The target is the Chromosomal replication initiator DnaA C-terminal domain-containing protein from Hyphomicrobiales.

Target sequence: MLPLFEASVRGVQSRFPHLSEADIVSPPHHWFDAALARQIALHLLVEHFDVPKRAVAKELERSRDMVNRALRTIDERLQYPEFQDTYSAIAESARAALNKEESE

Starting nanobody, numbered sequentially along the chain: EVQLLESGGGEVQPGGSLRLSCAASGFTFSVSSMHWYRQAPGKQREWVSTIDRSGNTIFASSVKGRFTISRDNAKNTLYLQMSSLRAEDTAVYYCAKTVFTSSGYYKYDYWGQGTLVTVKP

In silico complex, binder last:
Amino acid sequence: MLPLFEASVRGVQSRFPHLSEADIVSPPHHWFDAALARQIALHLLVEHFDVPKRAVAKELERSRDMVNRALRTIDERLQYPEFQDTYSAIAESARAALNKEESE
Amino acid sequence: EVQLLESGGGEVQPGGSLRLSCAASGFTFSVSSMHWYRQAPGKQREWVSTIDRSGNTIFASSVKGRFTISRDNAKNTLYLQMSSLRAEDTAVYYCAKTVFTSSGYYKYDYWGQGTLVTVKP
């Protein structure tokens, strides 16, 4: 998994600490919290870190349409202040994970 | 070559307001996510706010409700409107752009030289 993908997943785990990386990358059926966590990670990669949608789709072996639906879902949720807070905390954690990698 | 130039910093009284600007060039500004960071003396640089290319805005908890972020894609300019300023907001403020490499490794944000904001005690 690309380092930036890994940092984004770890960032999401700061607010979903019960989910493994595998749960976020490939959410079990009917695990709505794992599915939401994945959508947040995808949105962070594309919209916060400027990873091209095609690169995200290729890394996860998913269609671009799947990625687009995740982005739309999170865009709608970001209209709500409580979700903005959750997303902001996740983004801070993901950036902290990247900084640890660069400093050892 | 990405270039970012911050301006608008200065001295202000507690409770005051300032608007920072960041002039950007060397990349397609309208499709880029843009960030503000700040660094107070003796502290690590901290993330302040992001505006993504879809127009969503998010903020660090320390500034939420007091700062707003906006962009003017026609002028390639990023803005940070700061209100209700406090002594702890004293810092050098940087705008930044994230770079994704083809190897998938997040290598580096591009940063401006920064603009100093001083909130008098």

All structures and outcomes here are computed predictions, plausible but untested by experiment.

## Step 1: Position 33

Ser33Asn, in the binder's CDR1, is favored by the calculation and gives the new working design. Serine hydrogen-bonds to the backbone of target Glu47. The longer amide keeps that bond, rests against Glu47, and adds bonds to the target's Val46 backbone and Asp50, which probably explains the gain.

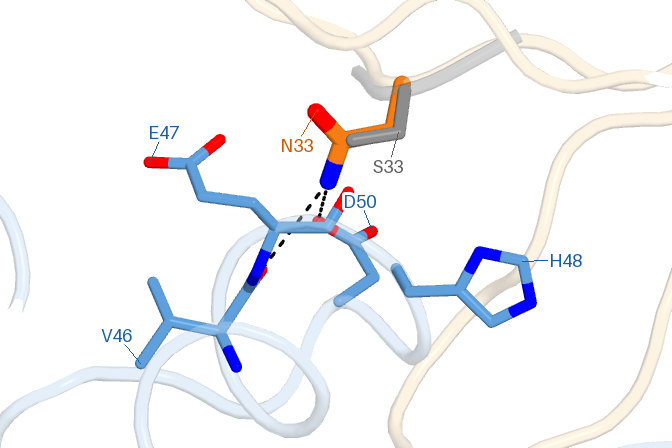
Ser33Asn, with the old side chain in gray, the new one in orange, and target Val46, Glu47, His48 and Asp50 in blue. Throughout, dashed lines are the polar contacts of just the one model drawn; some don't hold up in repeat predictions, and the text doesn't count them.

## Step 2: Positions 53 and 59

The calculation strongly disfavors Arg53Gln+Phe59Tyr, both in CDR2. In the working design, Arg53 forms salt bridges with target Glu47 and Asp50, and the Phe59 backbone bonds to target Ser88. The variant has no reliable predicted placement. Losing a positive charge beside two carboxylates is a plausible cause, though neither replacement is tested alone.

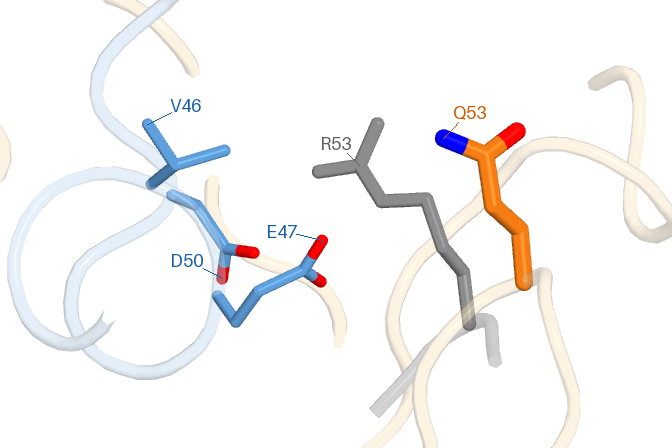
Arg53Gln beside target Val46, Glu47 and Asp50.

## Step 3: Positions 53 and 56

Arg53Gln+Asn56Ser is also strongly disfavored, and its binding mode is uncertain. Besides giving up the arginine's charge, it shortens CDR2's Asn56, which hydrogen-bonds to target Asp75 and lies against target Leu78. Serine may not reach those partners.

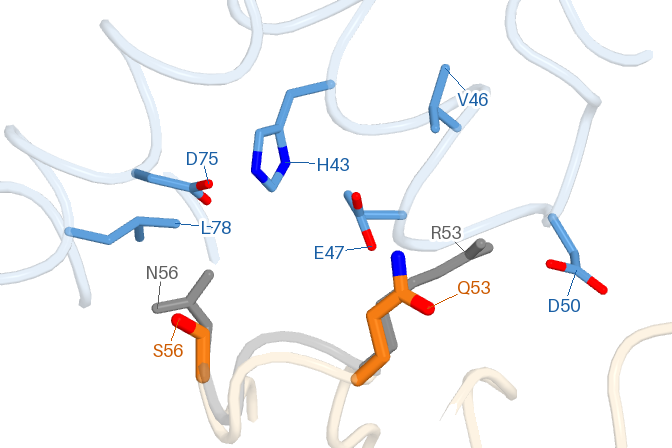
Arg53Gln+Asn56Ser laid onto the earlier design's pose, near target Glu47, Asp50, Asp75 and Leu78.

## Step 4: Positions 33 and 53

With Asn33Ala+Arg53Gln, the design is heavily disfavored and yields no trustworthy complex. Both original side chains engage target Glu47 and Asp50. Alanine's methyl group cannot hydrogen-bond and glutamine is neutral, so the pair probably loosens the modelled grip on this acidic patch.

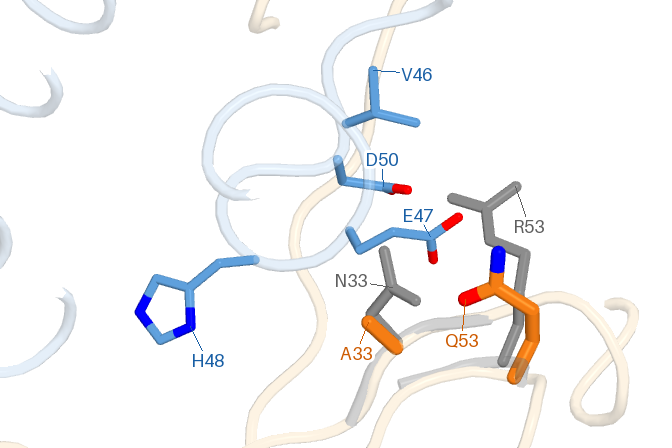
Asn33Ala+Arg53Gln laid onto the earlier design's pose, with target Val46, Glu47, His48 and Asp50.

## Step 5: Positions 100 and 105

In CDR3, Phe100Leu+Tyr105Phe is strongly disfavored by the calculation. Binder Phe100 sits against the nonpolar Val51, Pro52 and Ala55 of the target, whereas Tyr105 has no consistent partner. The variant cannot be placed with confidence, but those earlier contacts cast more suspicion on losing the broad ring at position 100.

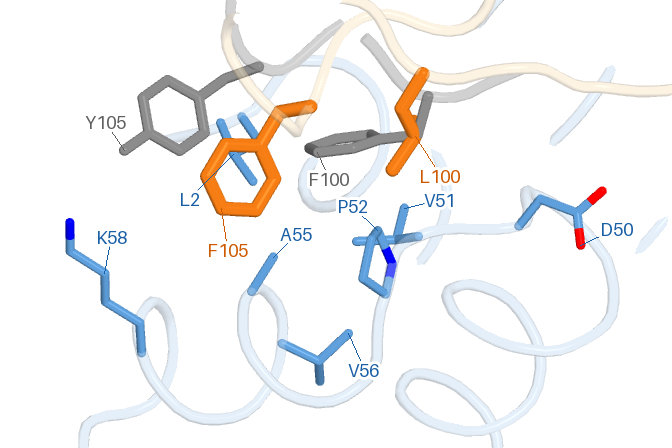
Phe100Leu+Tyr105Phe among target residues including Leu2, Val51, Pro52 and Ala55.

## Step 6: Positions 52 and 53

The calculation disfavors the CDR2 pair Asp52Tyr+Arg53Gln. Binder Asp52 lies close to the like charges of target Glu47 and Asp75. Tyrosine removes that charge, nestles among the target's His43, Glu47, His48 and Tyr87, and hydrogen-bonds to the last two. Gln53, however, only grazes Glu47. The lost salt bridges may outweigh whatever the tyrosine adds.

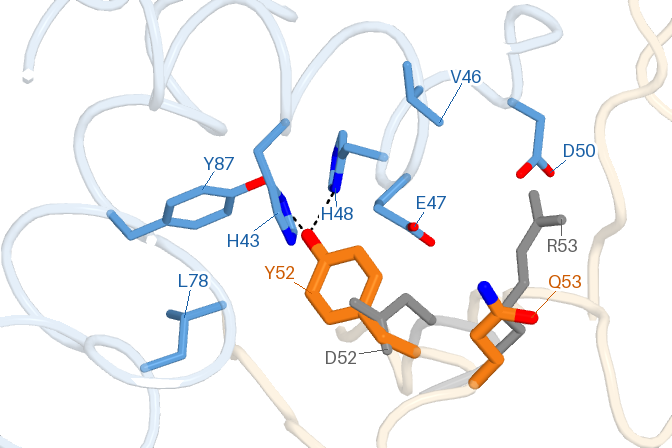
Asp52Tyr+Arg53Gln with target His43, Glu47, His48, Asp50 and Tyr87.

## Step 7: Positions 56 and 59

Asn56Ser+Phe59Tyr is disfavored by a wide margin, with no dependable pose even though binder Arg53 is intact. Shortening Asn56 may cost its contacts with target Asp75 and Leu78. Phe59 bonds to target Ser88 through its backbone, which tyrosine shares, so that contact explains little.

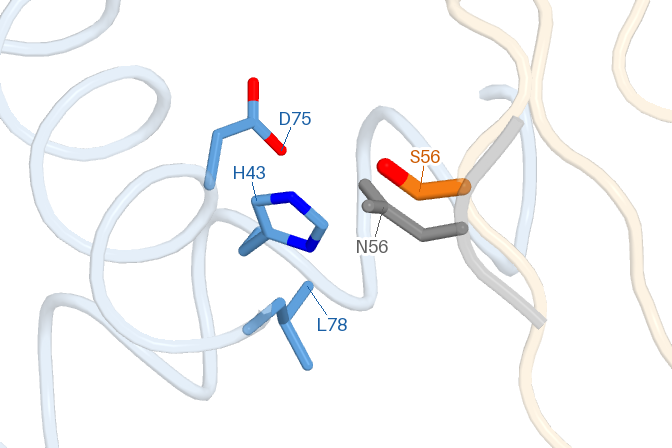
Asn56Ser near target His43, Asp75 and Leu78.

## Step 8: Positions 52 and 53

Asp52Arg+Arg53Asn comes out strongly disfavored. The pair removes an acid near target Glu47 and Asp75, but also the arginine that bridges to target Glu47 and Asp50. No convincing complex emerges, suggesting that a positive charge one position earlier is no substitute, or that arginine fits poorly there.

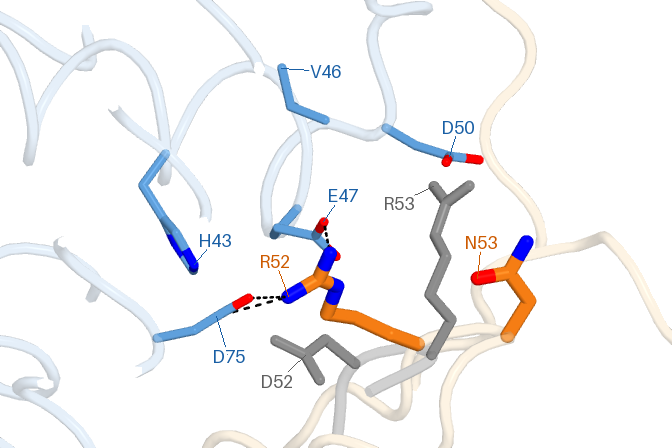
Asp52Arg+Arg53Asn beside target His43, Glu47, Asp50 and Asp75.

## Step 9: Position 33

On its own, Asn33Tyr is strongly disfavored by the calculation. It removes the compact amide that bonds to the target's Asp50 and to its backbone at Val46 and Glu47. The variant's placement is unresolved, but a bulky ring plausibly lacks room so near the target's main chain.

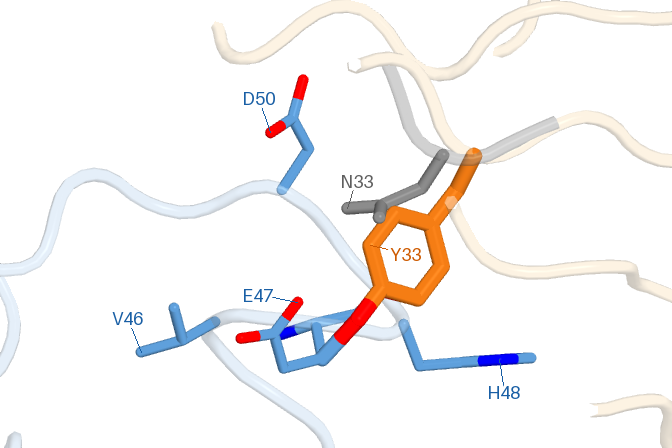
Asn33Tyr with target Val46, Glu47, His48 and Asp50.

## Step 10: Positions 33 and 100

The calculation heavily disfavors Asn33Ala+Phe100Gln and finds no reliable binding mode. Alanine cannot supply asparagine's hydrogen bonds, while glutamine offers a polar amide to the target's nonpolar Val51, Pro52 and Ala55. Either mismatch could be responsible.

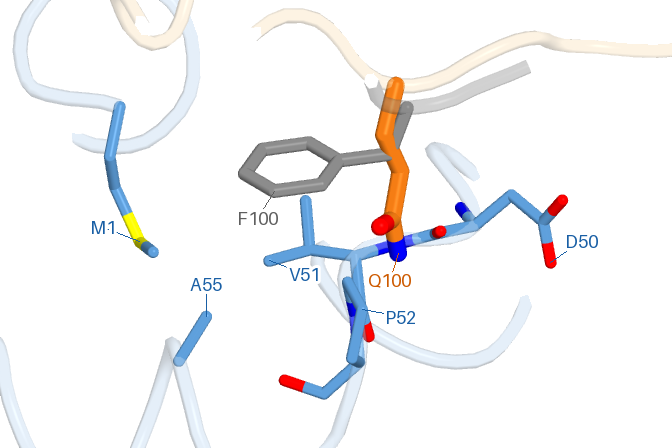
Phe100Gln laid onto the earlier design's pose, near target Asp50, Val51, Pro52 and Ala55.

## Step 11: Positions 35 and 52

His35Arg+Asp52Glu is disfavored, so the working design still carries only Ser33Asn. In CDR1, His35 merely brushes target His48 and Arg95. Arginine bonds to the target backbone at Glu47 and His48 and forms a salt bridge with Asp50, but approaches the positive Arg95. Binder Glu52 remains near target Glu47 and Asp75. These like-charge pairings, along with lost contacts such as that of binder Phe100 with target Ala55, may outweigh the new bonds.

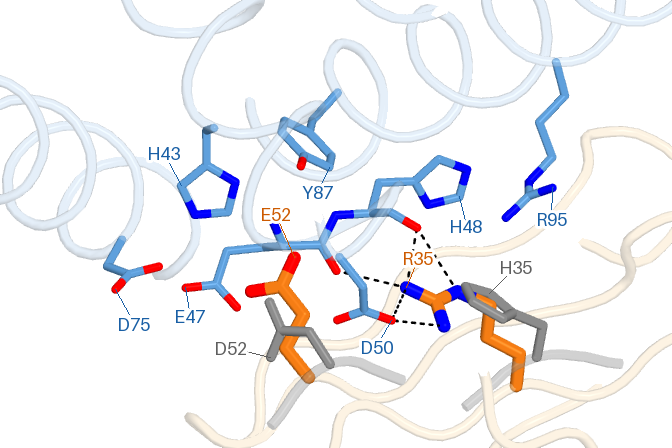
His35Arg+Asp52Glu among target Glu47, His48, Asp50, Asp75 and Arg95.

## Step 12: Positions 52 and 105

Asp52Tyr+Tyr105Trp is favored by the calculation, and both replacements join the working design. Tyr52 again trades an awkward negative charge for packing against target His43, Glu47, His48 and Tyr87, with hydrogen bonds to the last two. Trp105 lightly touches target Met1 and Glu59, where tyrosine had no steady contact.

The contacts suggest that Tyr52 contributes more, and unlike in step 6, binder Arg53 is retained. A contribution from Trp105 cannot be excluded.

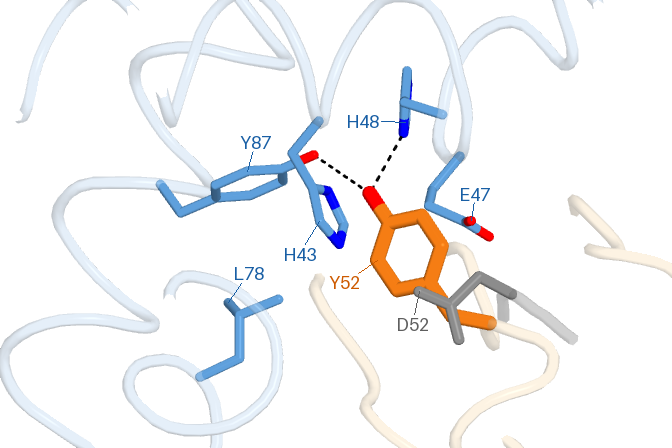
Asp52Tyr with target His43, Glu47, His48, Leu78 and Tyr87.

## Step 13: Positions 33 and 56

Against this working design, Asn33Ser+Asn56Gly is disfavored. Serine keeps the bond to the backbone of target Glu47 but loses those to the Glu47 and Asp50 side chains. Glycine gives up both the bond to the backbone of target Asp75 and the contact with Leu78. Both replacements thin the interface, and their costs are not separated here.

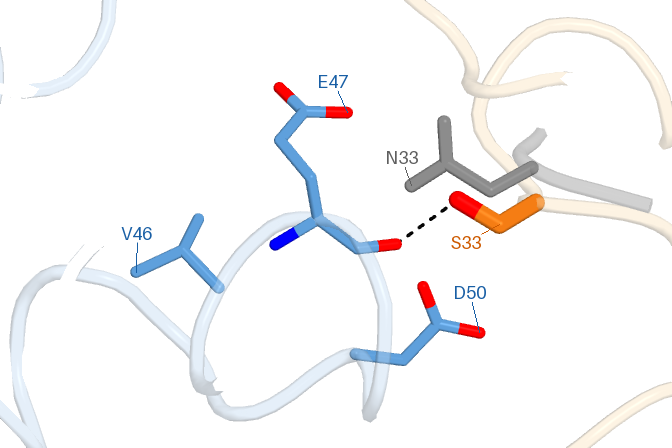
Asn33Ser beside target Val46, Glu47 and Asp50.

## Step 14: Positions 33 and 100

The calculation favors Asn33Ser+Phe100Trp, which becomes the working design. Ser33 again keeps only its bond to the target's Glu47 backbone. Phe100 had been touching target Leu4, Asp50, Val51 and Pro52, and the larger indole covers the last three plus Ala55.

Since serine sheds contacts, tryptophan is the likelier source of the gain, although the two may act together. The result also hints that Asn56Gly was the costlier part of step 13.

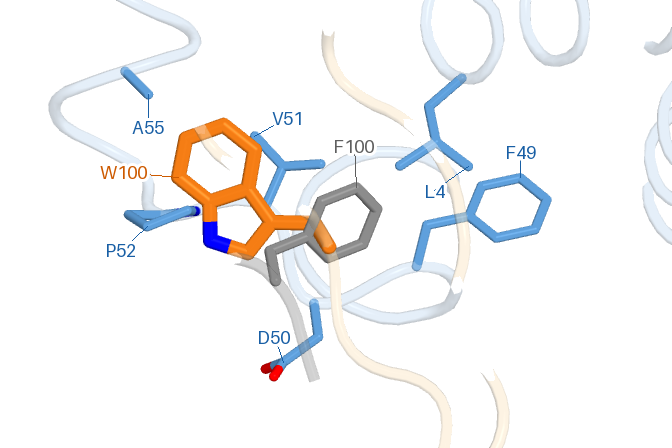
Phe100Trp, with the old binder laid onto the new pose, near target Leu4, Asp50, Val51, Pro52 and Ala55.

## Step 15: Position 100

Trp100Ile is strongly disfavored. Isoleucine still meets target Asp50 and Val51 but no longer reaches Pro52 or Ala55, and a new bond from binder Ser33 to target Asp50 does not compensate. This single replacement suggests that hydrophobicity alone is insufficient and that the patch suits a broad, flat ring.

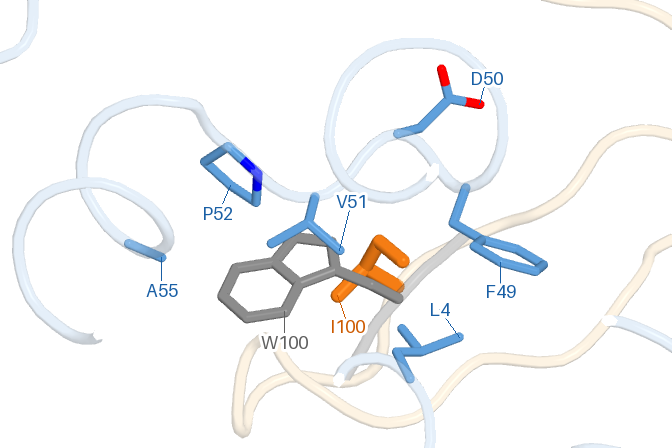
Trp100Ile with target Asp50, Val51, Pro52 and Ala55.

## Step 16: Position 106

Tyr106Phe, in CDR3, is neither clearly favored nor disfavored, and the working design keeps tyrosine. Either ring rests on target Pro3, so the hydroxyl appears to matter little.

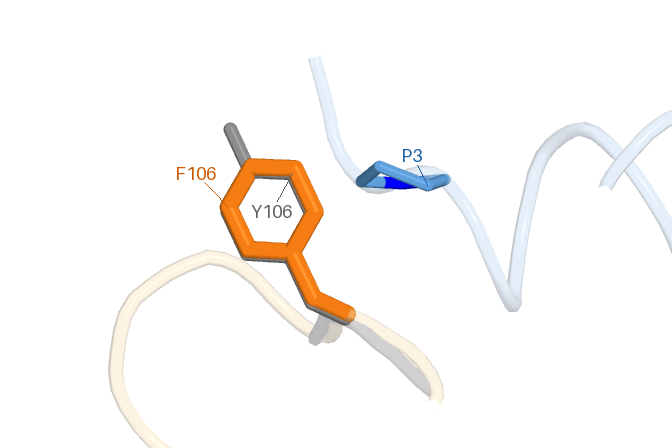
Tyr106Phe beside target Pro3.

## Step 17: Positions 33 and 106

Ser33Lys+Tyr106Ile is strongly disfavored by the calculation and is set aside. Lysine exchanges serine's bond to the target's Glu47 backbone for packing against Glu47 and Asp50 and a salt bridge to Asp50. Meanwhile, binder Lys97 loses its own bridge to Asp50, so the lysines may be competing for one partner. Ile106 still touches target Pro3, though losing the ring could also contribute.

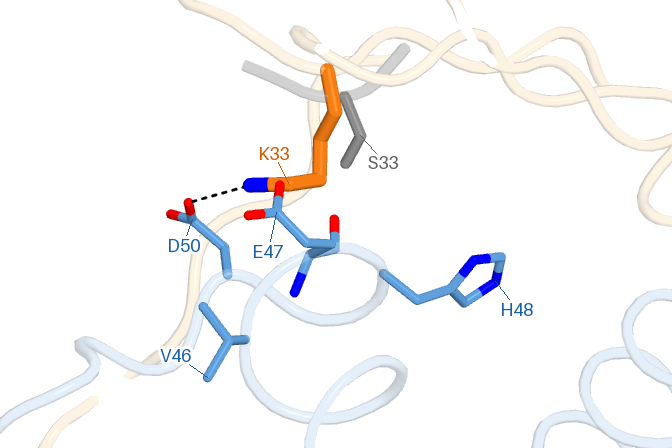
Ser33Lys near target Val46, Glu47, His48 and Asp50.

## The resulting design

The best design is that of step 14, which the calculation strongly favors over the start. It carries Asp52Tyr+Phe100Trp+Tyr105Trp, with position 33 back at serine, and its interface is predicted with confidence.

Final sequence: EVQLLESGGGEVQPGGSLRLSCAASGFTFSVSSMHWYRQAPGKQREWVSTIYRSGNTIFASSVKGRFTISRDNAKNTLYLQMSSLRAEDTAVYYCAKTVWTSSGWYKYDYWGQGTLVTVKP

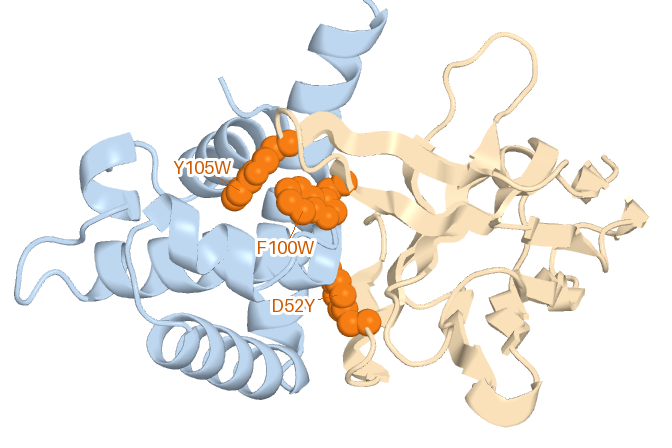
The whole final complex, with the target in pale blue, the binder in pale orange, and the Asp52Tyr, Phe100Trp and Tyr105Trp side chains as orange spheres.

## What this target wants

At the target's acidic patch, the predictions favor precisely placed positive charges: binder Arg53 pairs with Glu47, and binder Lys97 with Asp50. Every variant lacking Arg53 is disfavored, although each carries a second replacement. Nearby, binder position 52 suits a neutral aromatic that can hydrogen-bond to target His48, and position 33 suits a small polar residue, serine or asparagine. Binder Asn56 maintains the link to target Asp75 and Leu78.

On the nonpolar surface, the predictions favor large CDR3 aromatics. The clearest case is Trp100 over target Val51, Pro52 and Ala55. Trp105, only lightly engaged when introduced, lies against target Leu2, Phe5, Leu45, Val51, Ala55, Val56 and Glu59 in the final model. Binder position 106 accepts tyrosine or phenylalanine.

The predictions argue against an acid at binder position 52, a long or bulky residue at 33, and a nonaromatic one at 100. With less certainty, because the replacements come in pairs, they also argue against shortening Asn56, neutralizing Arg53, or placing another positive charge near target Arg95.